# Side-chain changes in a minibinder designed against a Paracoccaceae tail protein

The target was a tail protein from Paracoccaceae, possibly a single domain of it. Its binding site comprised several β-strands and their adjoining loops, and the binder was a 90-residue miniprotein. All structures and binding effects described here were computed, and none was measured experimentally.

Target sequence: MAVPHLNRALVLEGLQRVADGAGGFSETWVALGTIWGEVSPGNGAGATDEEIRTSAVPFKITVRGAASGAPSRPVAGQRFRDGARVFRILSVTERDASGRFLICMAREEEPV

Starting binder sequence: GWVHIGIIVIDKKGVVPRFLPEEVPEKNIKRTAKAFRKKRKKILKAKDKKKIKKIAESIMKQYNVYVDDVIVDIEDDGTVIIDFIRYLPQ

Predicted complex (target, then binder):
Amino acid sequence: MAVPHLNRALVLEGLQRVADGAGGFSETWVALGTIWGEVSPGNGAGATDEEIRTSAVPFKITVRGAASGAPSRPVAGQRFRDGARVFRILSVTERDASGRFLICMAREEEPV
Amino acid sequence: GWVHIGIIVIDKKGVVPRFLPEEVPEKNIKRTAKAFRKKRKKILKAKDKKKIKKIAESIMKQYNVYVDDVIVDIEDDGTVIIDFIRYLPQ
């Protein structure tokens, strides 16, 4: 396996519940850390015509691996921020048996 | 929080450094990269994460690039990857 082109500095963000001062809660994105990764369009193989037309095919974001439970390890439901672009993490898998790289399938969303 | 302020990929073809410009001045990036290029063969031959970490820490100190941690990995093909991390207050 070739080393990914880790050319994007990505901010890993997670949701935090914040009291709204009126007895309820809102969710806000908070920065957890910054890591280097490769952002590429997801593989379109097997994608339906609708998925292609609506850009439903997710991005593949490859980052350095971290141990399960480590604060720097991305999990589904978190997102990456690359400047004005945000990518909601859908799944995280290990690229290789050693766990040196993680593949994060992510959907680009409007920033909130 | 935590920030990977930089990453360096070292293989038989050369040295590819990436640093956050807001965290490391451009002249320090260039000097650090040059130092890693001079040490490239030594680093690749070391095949020892701890030895490579010490080399990297010495270079960062020499060129006044503050880091809290240095993480080294060696790929199956001998490629060396070095991460430079700062820990930030929450």

In the starting model, the binder's first strand paired with the target around Thr34, its second lay by target Trp36, and its third and fourth faced target Arg64, Arg100 and Phe101. Each mutant was built on the running best and compared with it.

## 1. I7F

I7F was predicted to bind more weakly than the starting design. In the first strand, binder Ile7 had rested against target Leu6, Trp36 and Arg64, whereas phenylalanine reached only Leu6 and Trp36. Binder Arg18 also lost its hydrogen bond to the target Leu6 backbone, suggesting that the larger ring disturbed its neighbours.

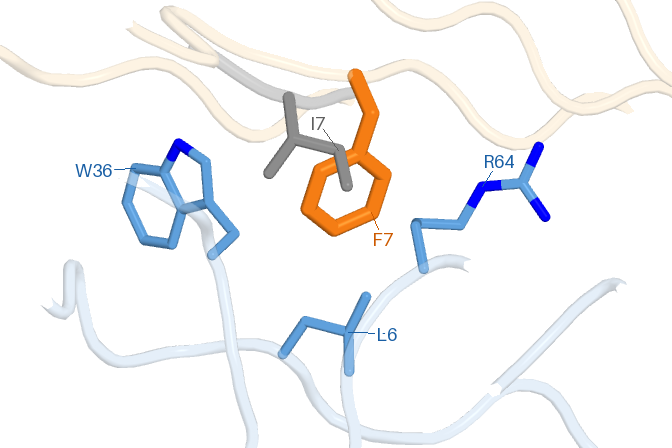
The I7F change near target Leu6, Trp36 and Arg64, with the old side chain in gray, the new one in orange and target residues in blue. In every panel, a dashed line is a polar contact in that particular model; the discussion ignores those that don't recur across predictions.

## 2. R18L

Predicted affinity decreased with R18L. Binder Arg18, in the second strand, had hydrogen-bonded to the target Leu6 backbone and lain against target Asn7 and Trp36. Leucine has no side-chain donor for that bond, although the mutant could not be placed reliably enough to establish the cause.

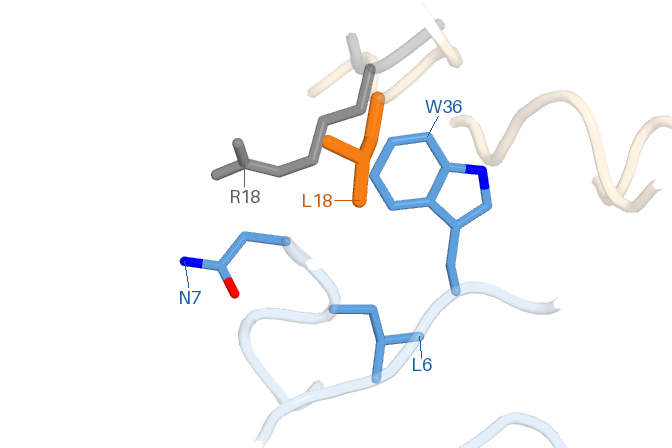
The R18L change with target Leu6, Asn7 and Trp36.

## 3. I71V

I71V left predicted binding essentially unchanged and was not kept. Both isoleucine and valine at this third-strand position only grazed target Arg64, so removing a methyl group probably cost little.

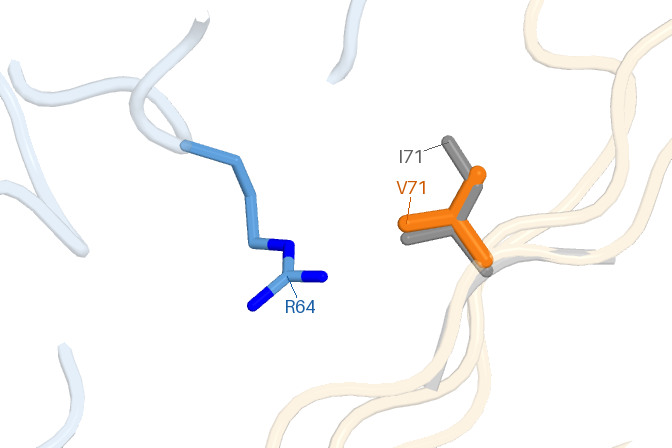
The I71V change beside target Arg64.

## 4. I5R

I5R was predicted to bind more tightly and became the running best. Binder Ile5 had only brushed target Trp36. Arginine lay against target Ile35 and hydrogen-bonded to target Ser72 and the Gly65 backbone, despite the nearby positive charge of target Arg64.

The first strand also changed register, meaning that different residues paired across the interface. Binder Trp2 gave up its backbone pairing with target Thr34, binder Val3 paired with Leu32 and Thr34, and Arg5 paired with Thr34. The long, polar side chain may have anchored this alignment.

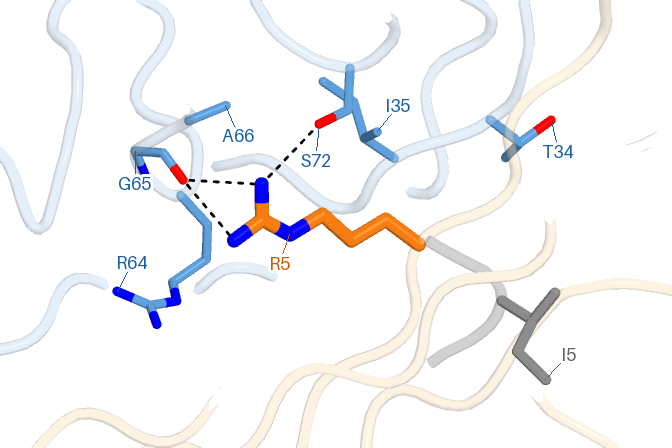
The I5R change among target Thr34, Ile35, Arg64, Gly65 and Ser72, with the old binder overlaid on the new pose.

## 5. F19Y

No appreciable predicted gain or loss followed F19Y, and it was set aside. This binder loop residue made only glancing contact with target Trp36, with or without the hydroxyl. Small rearrangements elsewhere had little net effect.

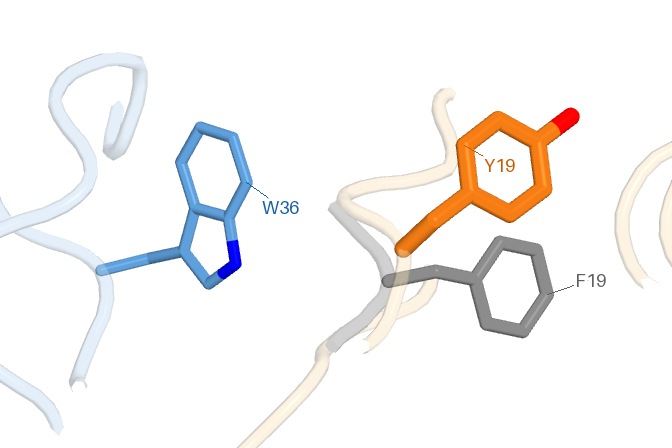
The F19Y change beside target Trp36.

## 6. F19M + D83Y

F19M + D83Y was predicted to impair binding severely. Binder Phe19 had been peripheral, but Asp83, in the fourth strand, had formed a salt bridge with target Arg64. Losing that charge was a plausible cause, although the changes were not separated and the mutant had no dependable modelled pose.

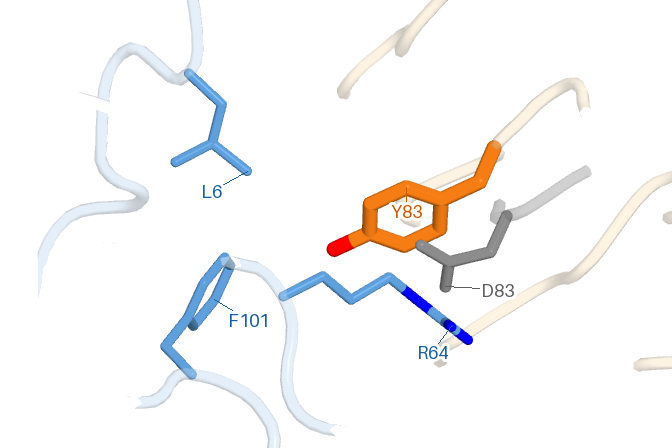
The D83Y change with target Leu6, Arg64 and Phe101.

## 7. V3R + D83N

A large predicted loss accompanied V3R + D83N. Binder Val3 had paired with target Leu32 and Thr34 while nestling against Pro71 and Ser72, where arginine might have been too bulky. Asparagine, meanwhile, removed the charge facing target Arg64. The placement of this mutant was uncertain, and either change could have been responsible.

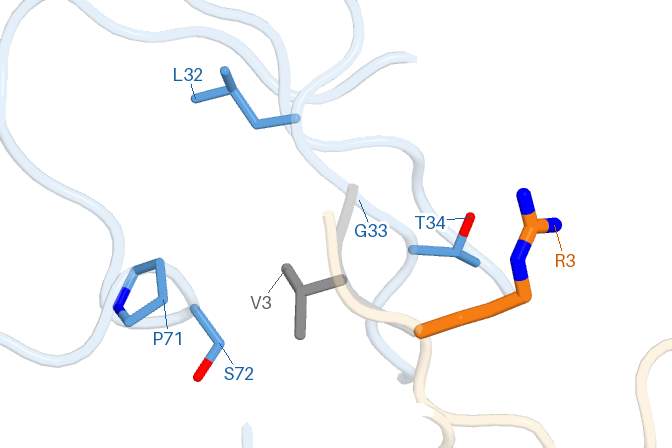
The V3R change near target Leu32, Thr34, Pro71 and Ser72.

## 8. R18G

With R18G, predicted affinity fell sharply. Binder Arg18 had engaged target Leu6, Asn7 and Trp36, but glycine scarcely reached Leu6 and Trp36. The binder shifted and its Val3 lost backbone pairing, suggesting that Arg18 helped position the wider interface.

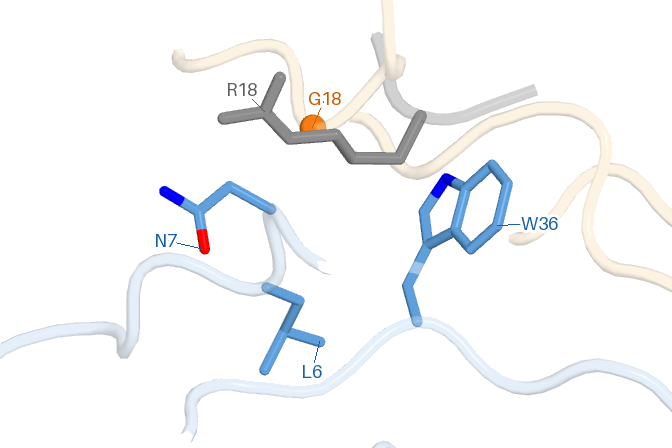
The R18G change with target Leu6, Asn7 and Trp36.

## 9. R5S + D77N

R5S + D77N was predicted to bind more weakly. Serine lost the hydrogen bonds of binder Arg5 to target Thr34, Gly65 and Ser72, and the first strand slipped back toward its starting register. Binder loop position 77 had no consistent target contact in either form, making the shorter side chain at position 5 the likelier, though unisolated, cause.

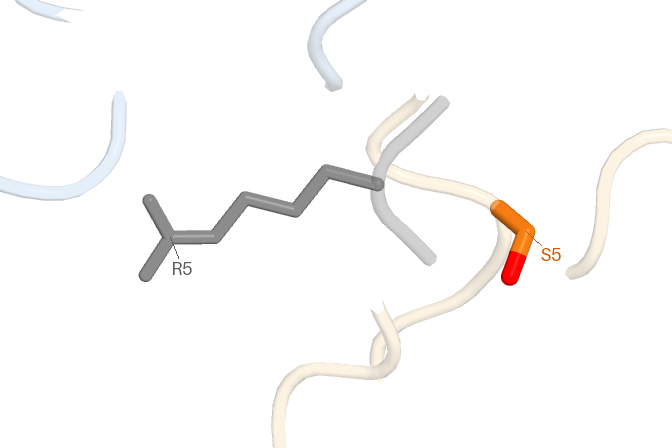
The R5S change, with the old binder overlaid on the new pose and no target residue close enough to be drawn.

## 10. I7L + E75F

Predicted affinity increased with I7L + E75F, and both changes entered the running best. Binder position 7 exchanged contact with target Arg64 for contact with Leu6. In the third strand, Phe75 gave up the glutamate's salt bridge with target Arg100, kept contact with target Val3 and Arg100, and reached Phe101. Binder Ile74 also gained a backbone hydrogen bond to Arg100. Added nonpolar packing may have outweighed the lost charge pair, but neither change was tested alone.

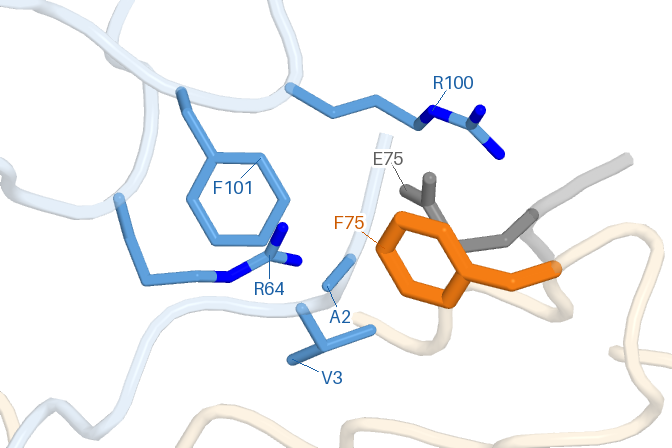
The E75F change among target Val3, Arg64, Arg100 and Phe101.

## 11. D83E

D83E produced a large predicted loss. Glutamate retained the salt bridge with target Arg64, so local contacts did not explain the result. However, binder Val3 lost its backbone pairing and Trp2 again paired with target Thr34. The extra methylene may have altered how the binder sat.

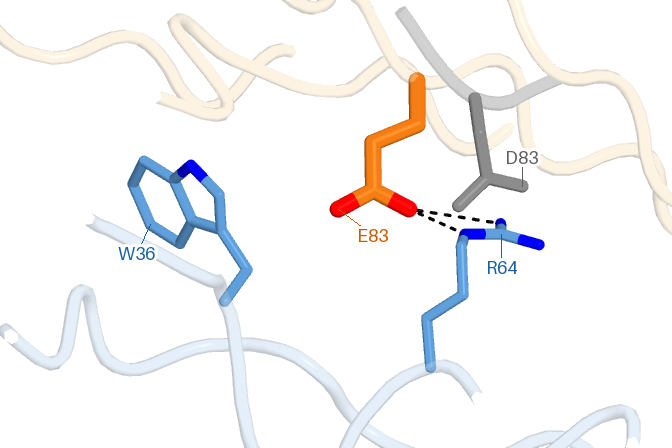
The D83E change near target Trp36 and Arg64.

## 12. R18I

R18I was predicted to bind much more weakly. Isoleucine touched target Leu6 but lost the hydrogen bonds to Leu6 and Trp36 and the contact with Asn7. The binder moved and its Val3 came unpaired, suggesting that nonpolar bulk could not replace arginine here.

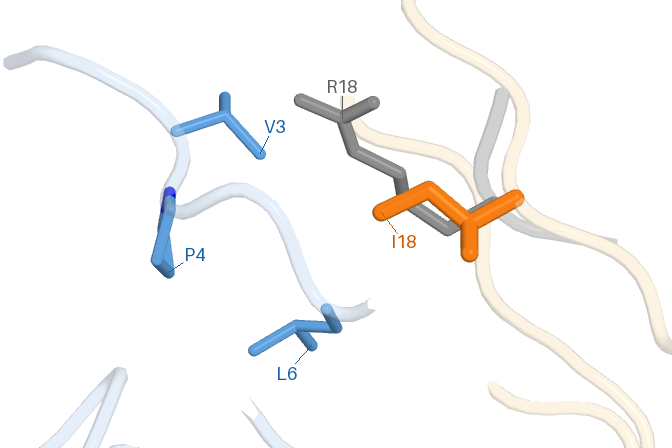
The R18I change near target Val3, Pro4 and Leu6, with the old binder overlaid on the new pose.

## 13. R5L

Predicted affinity dropped steeply with R5L. Binder Arg5 had engaged target Thr34, Ile35 and Gly65, whereas leucine, like the original isoleucine, merely skimmed target Trp36. The starting register returned, supporting the inference that arginine held the strand in place.

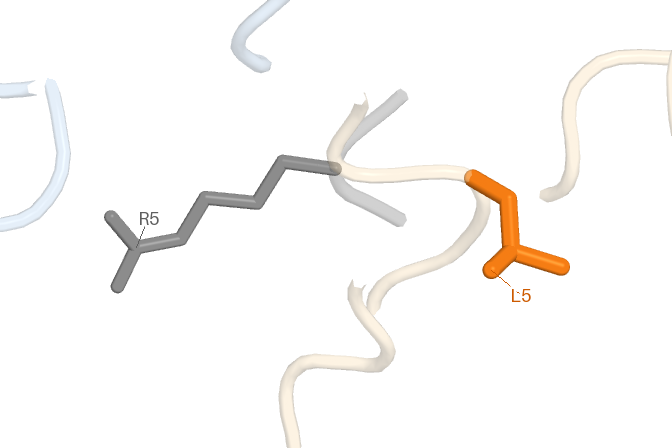
The R5L change, with the old binder overlaid on the new pose and no target residue within drawing range.

## 14. V3T + R5F

V3T + R5F was predicted to impair binding. Binder Thr3 rested on target Thr34 without valine's backbone pairing or its contacts with Pro71 and Ser72, and binder Phe5 hardly reached target Trp36. This resembled the other replacements of Arg5, so the effect of threonine remained unresolved.

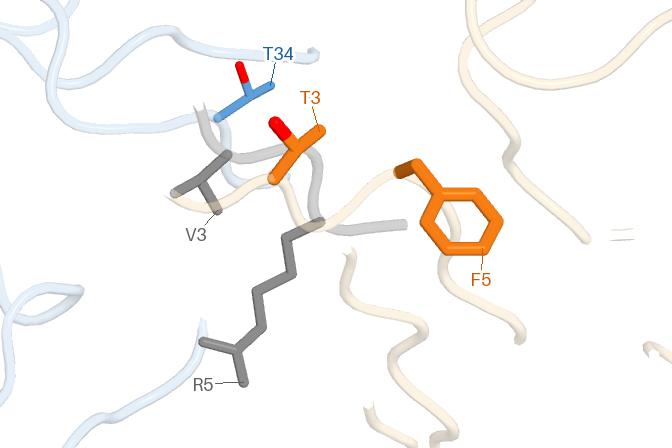
The V3T and R5F changes near target Thr34, with the old binder overlaid on the new pose.

## 15. R18H

R18H led to a large decrease in predicted affinity. Histidine nevertheless preserved the hydrogen bonds to target Leu6 and Trp36 and the packing against Asn7 and Trp36. The contacts therefore offered no explanation, although arginine's length or positive charge may have mattered.

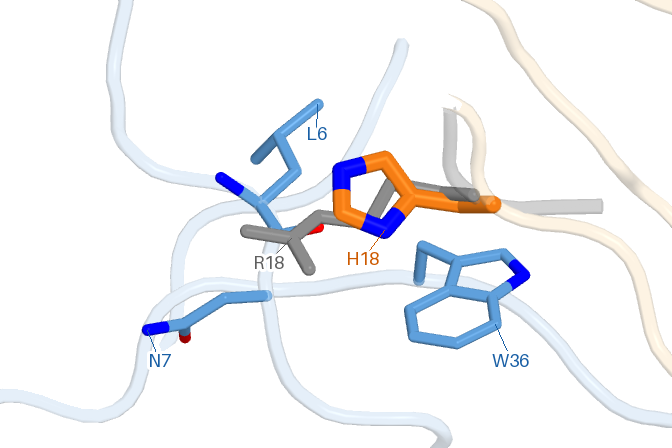
The R18H change with target Leu6, Asn7 and Trp36.

## 16. H4D

H4D was predicted to impair binding greatly. Binder His4 had simply leaned on target Thr34, whereas aspartate made backbone hydrogen bonds to Thr34 and Trp36. These came with a return to the starting register and the loss of binder Val3's pairing, apparently an unfavorable exchange.

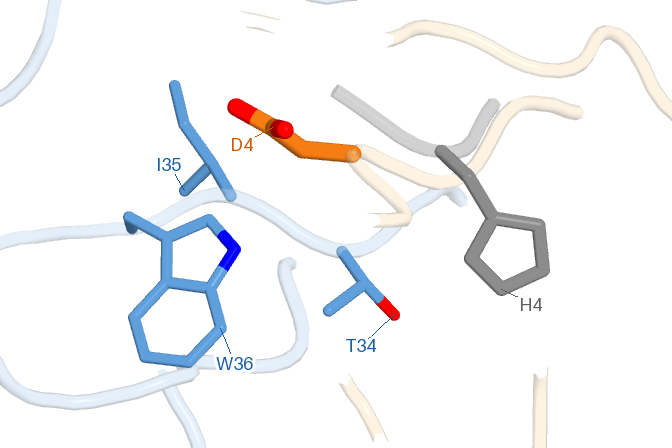
The H4D change beside target Thr34, Ile35 and Trp36.

## 17. F75Y

The F75Y mutant showed a predicted loss. Tyrosine hydrogen-bonded to target Arg64 and touched Ser98 and Arg100, but no longer reached target Val3 or Phe101. Binder Ile74 also lost its bond to Arg100. The hydroxyl may have drawn the ring away from its nonpolar partners.

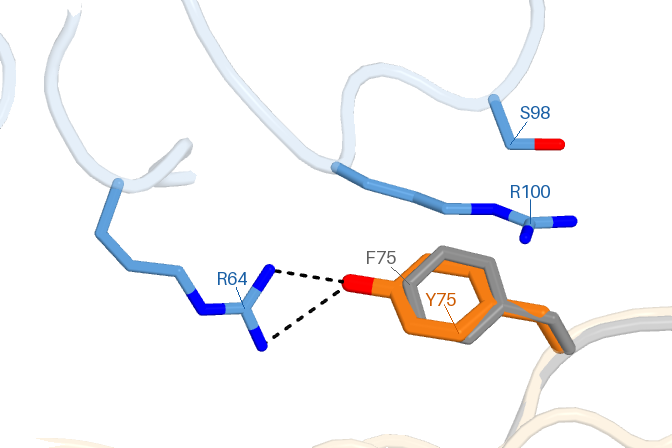
The F75Y change near target Arg64, Ser98 and Arg100, with the old binder overlaid on the new pose.

## 18. I71V

Retested on the updated running best, I71V again made little difference to predicted affinity and was not adopted. Either side chain remained at the fringe of target Arg64.

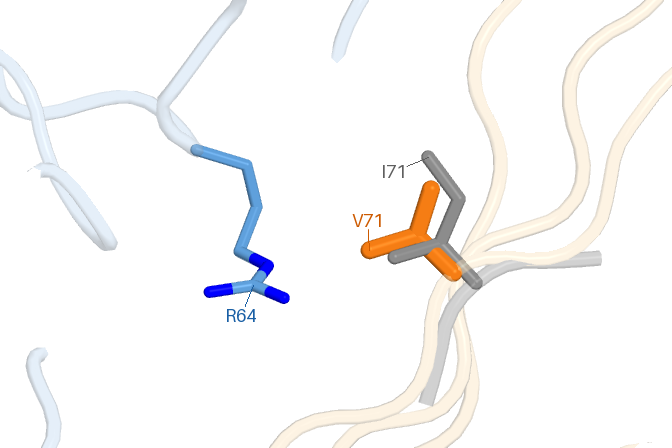
The I71V change next to target Arg64.

## 19. W2I

W2I was predicted to improve binding and became the running best. Binder Trp2 had lain over target Ala31 and Gly33, whereas isoleucine settled against Leu32. A smaller, β-branched residue may have suited this end of the paired strand, though the contacts alone did not establish why.

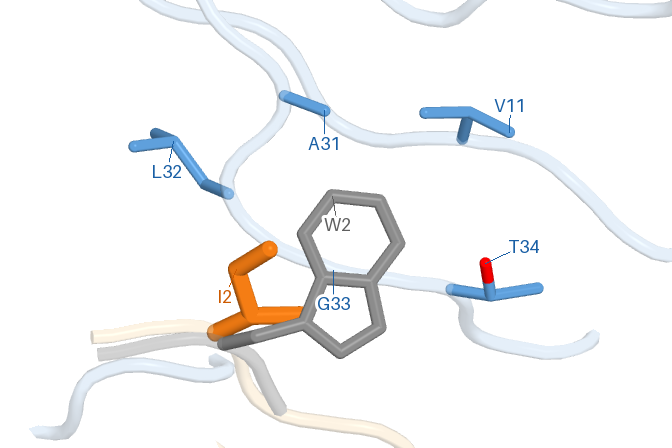
The W2I change near target Val11, Ala31, Leu32, Gly33 and Thr34.

## Overall best design and target preferences

The overall best design carried W2I + I5R + I7L + E75F. It had a confidently modelled interface and was predicted to bind far more tightly than the starting design.

Final binder sequence: GIVHRGLIVIDKKGVVPRFLPEEVPEKNIKRTAKAFRKKRKKILKAKDKKKIKKIAESIMKQYNVYVDDVIVDIFDDGTVIIDFIRYLPQ

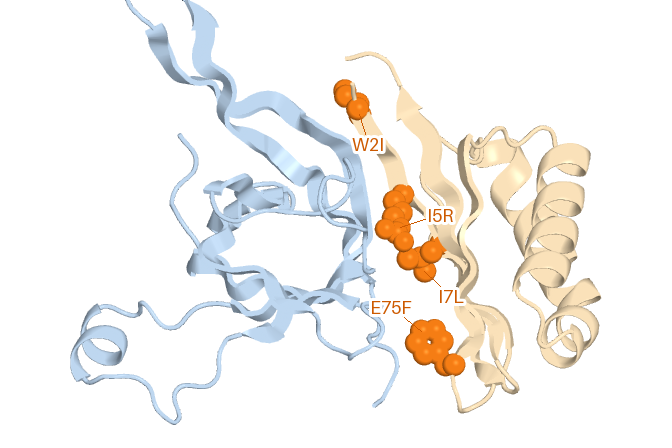
The final complex, with the target in pale blue, the binder in pale orange and side chains that differ from the start as orange spheres.

The predictions favored a first strand paired with target Leu32 and Thr34 through binder Val3 and Arg5, with isoleucine preferred over tryptophan at position 2. Arginine suited position 5, where it reached the target Gly65 backbone, and position 18, beside target Leu6, Asn7 and Trp36. No alternative tried at either position matched it.

On the other side of the site, the models favored binder Asp83 opposite target Arg64, and Phe75, introduced together with Leu7, against target Val3, Arg100 and Phe101. Binder Asp73 formed salt bridges with both target arginines and Ile81 contacted target Arg64 and Phe101, but neither was varied. Positions 19 and 71 tolerated the conservative changes tried.

The predictions argued against phenylalanine at binder position 7, aspartate at 4, tyrosine at 75 and even glutamate at 83. More generally, they disfavored changes that returned the first strand to its starting register, even when those changes formed new hydrogen bonds.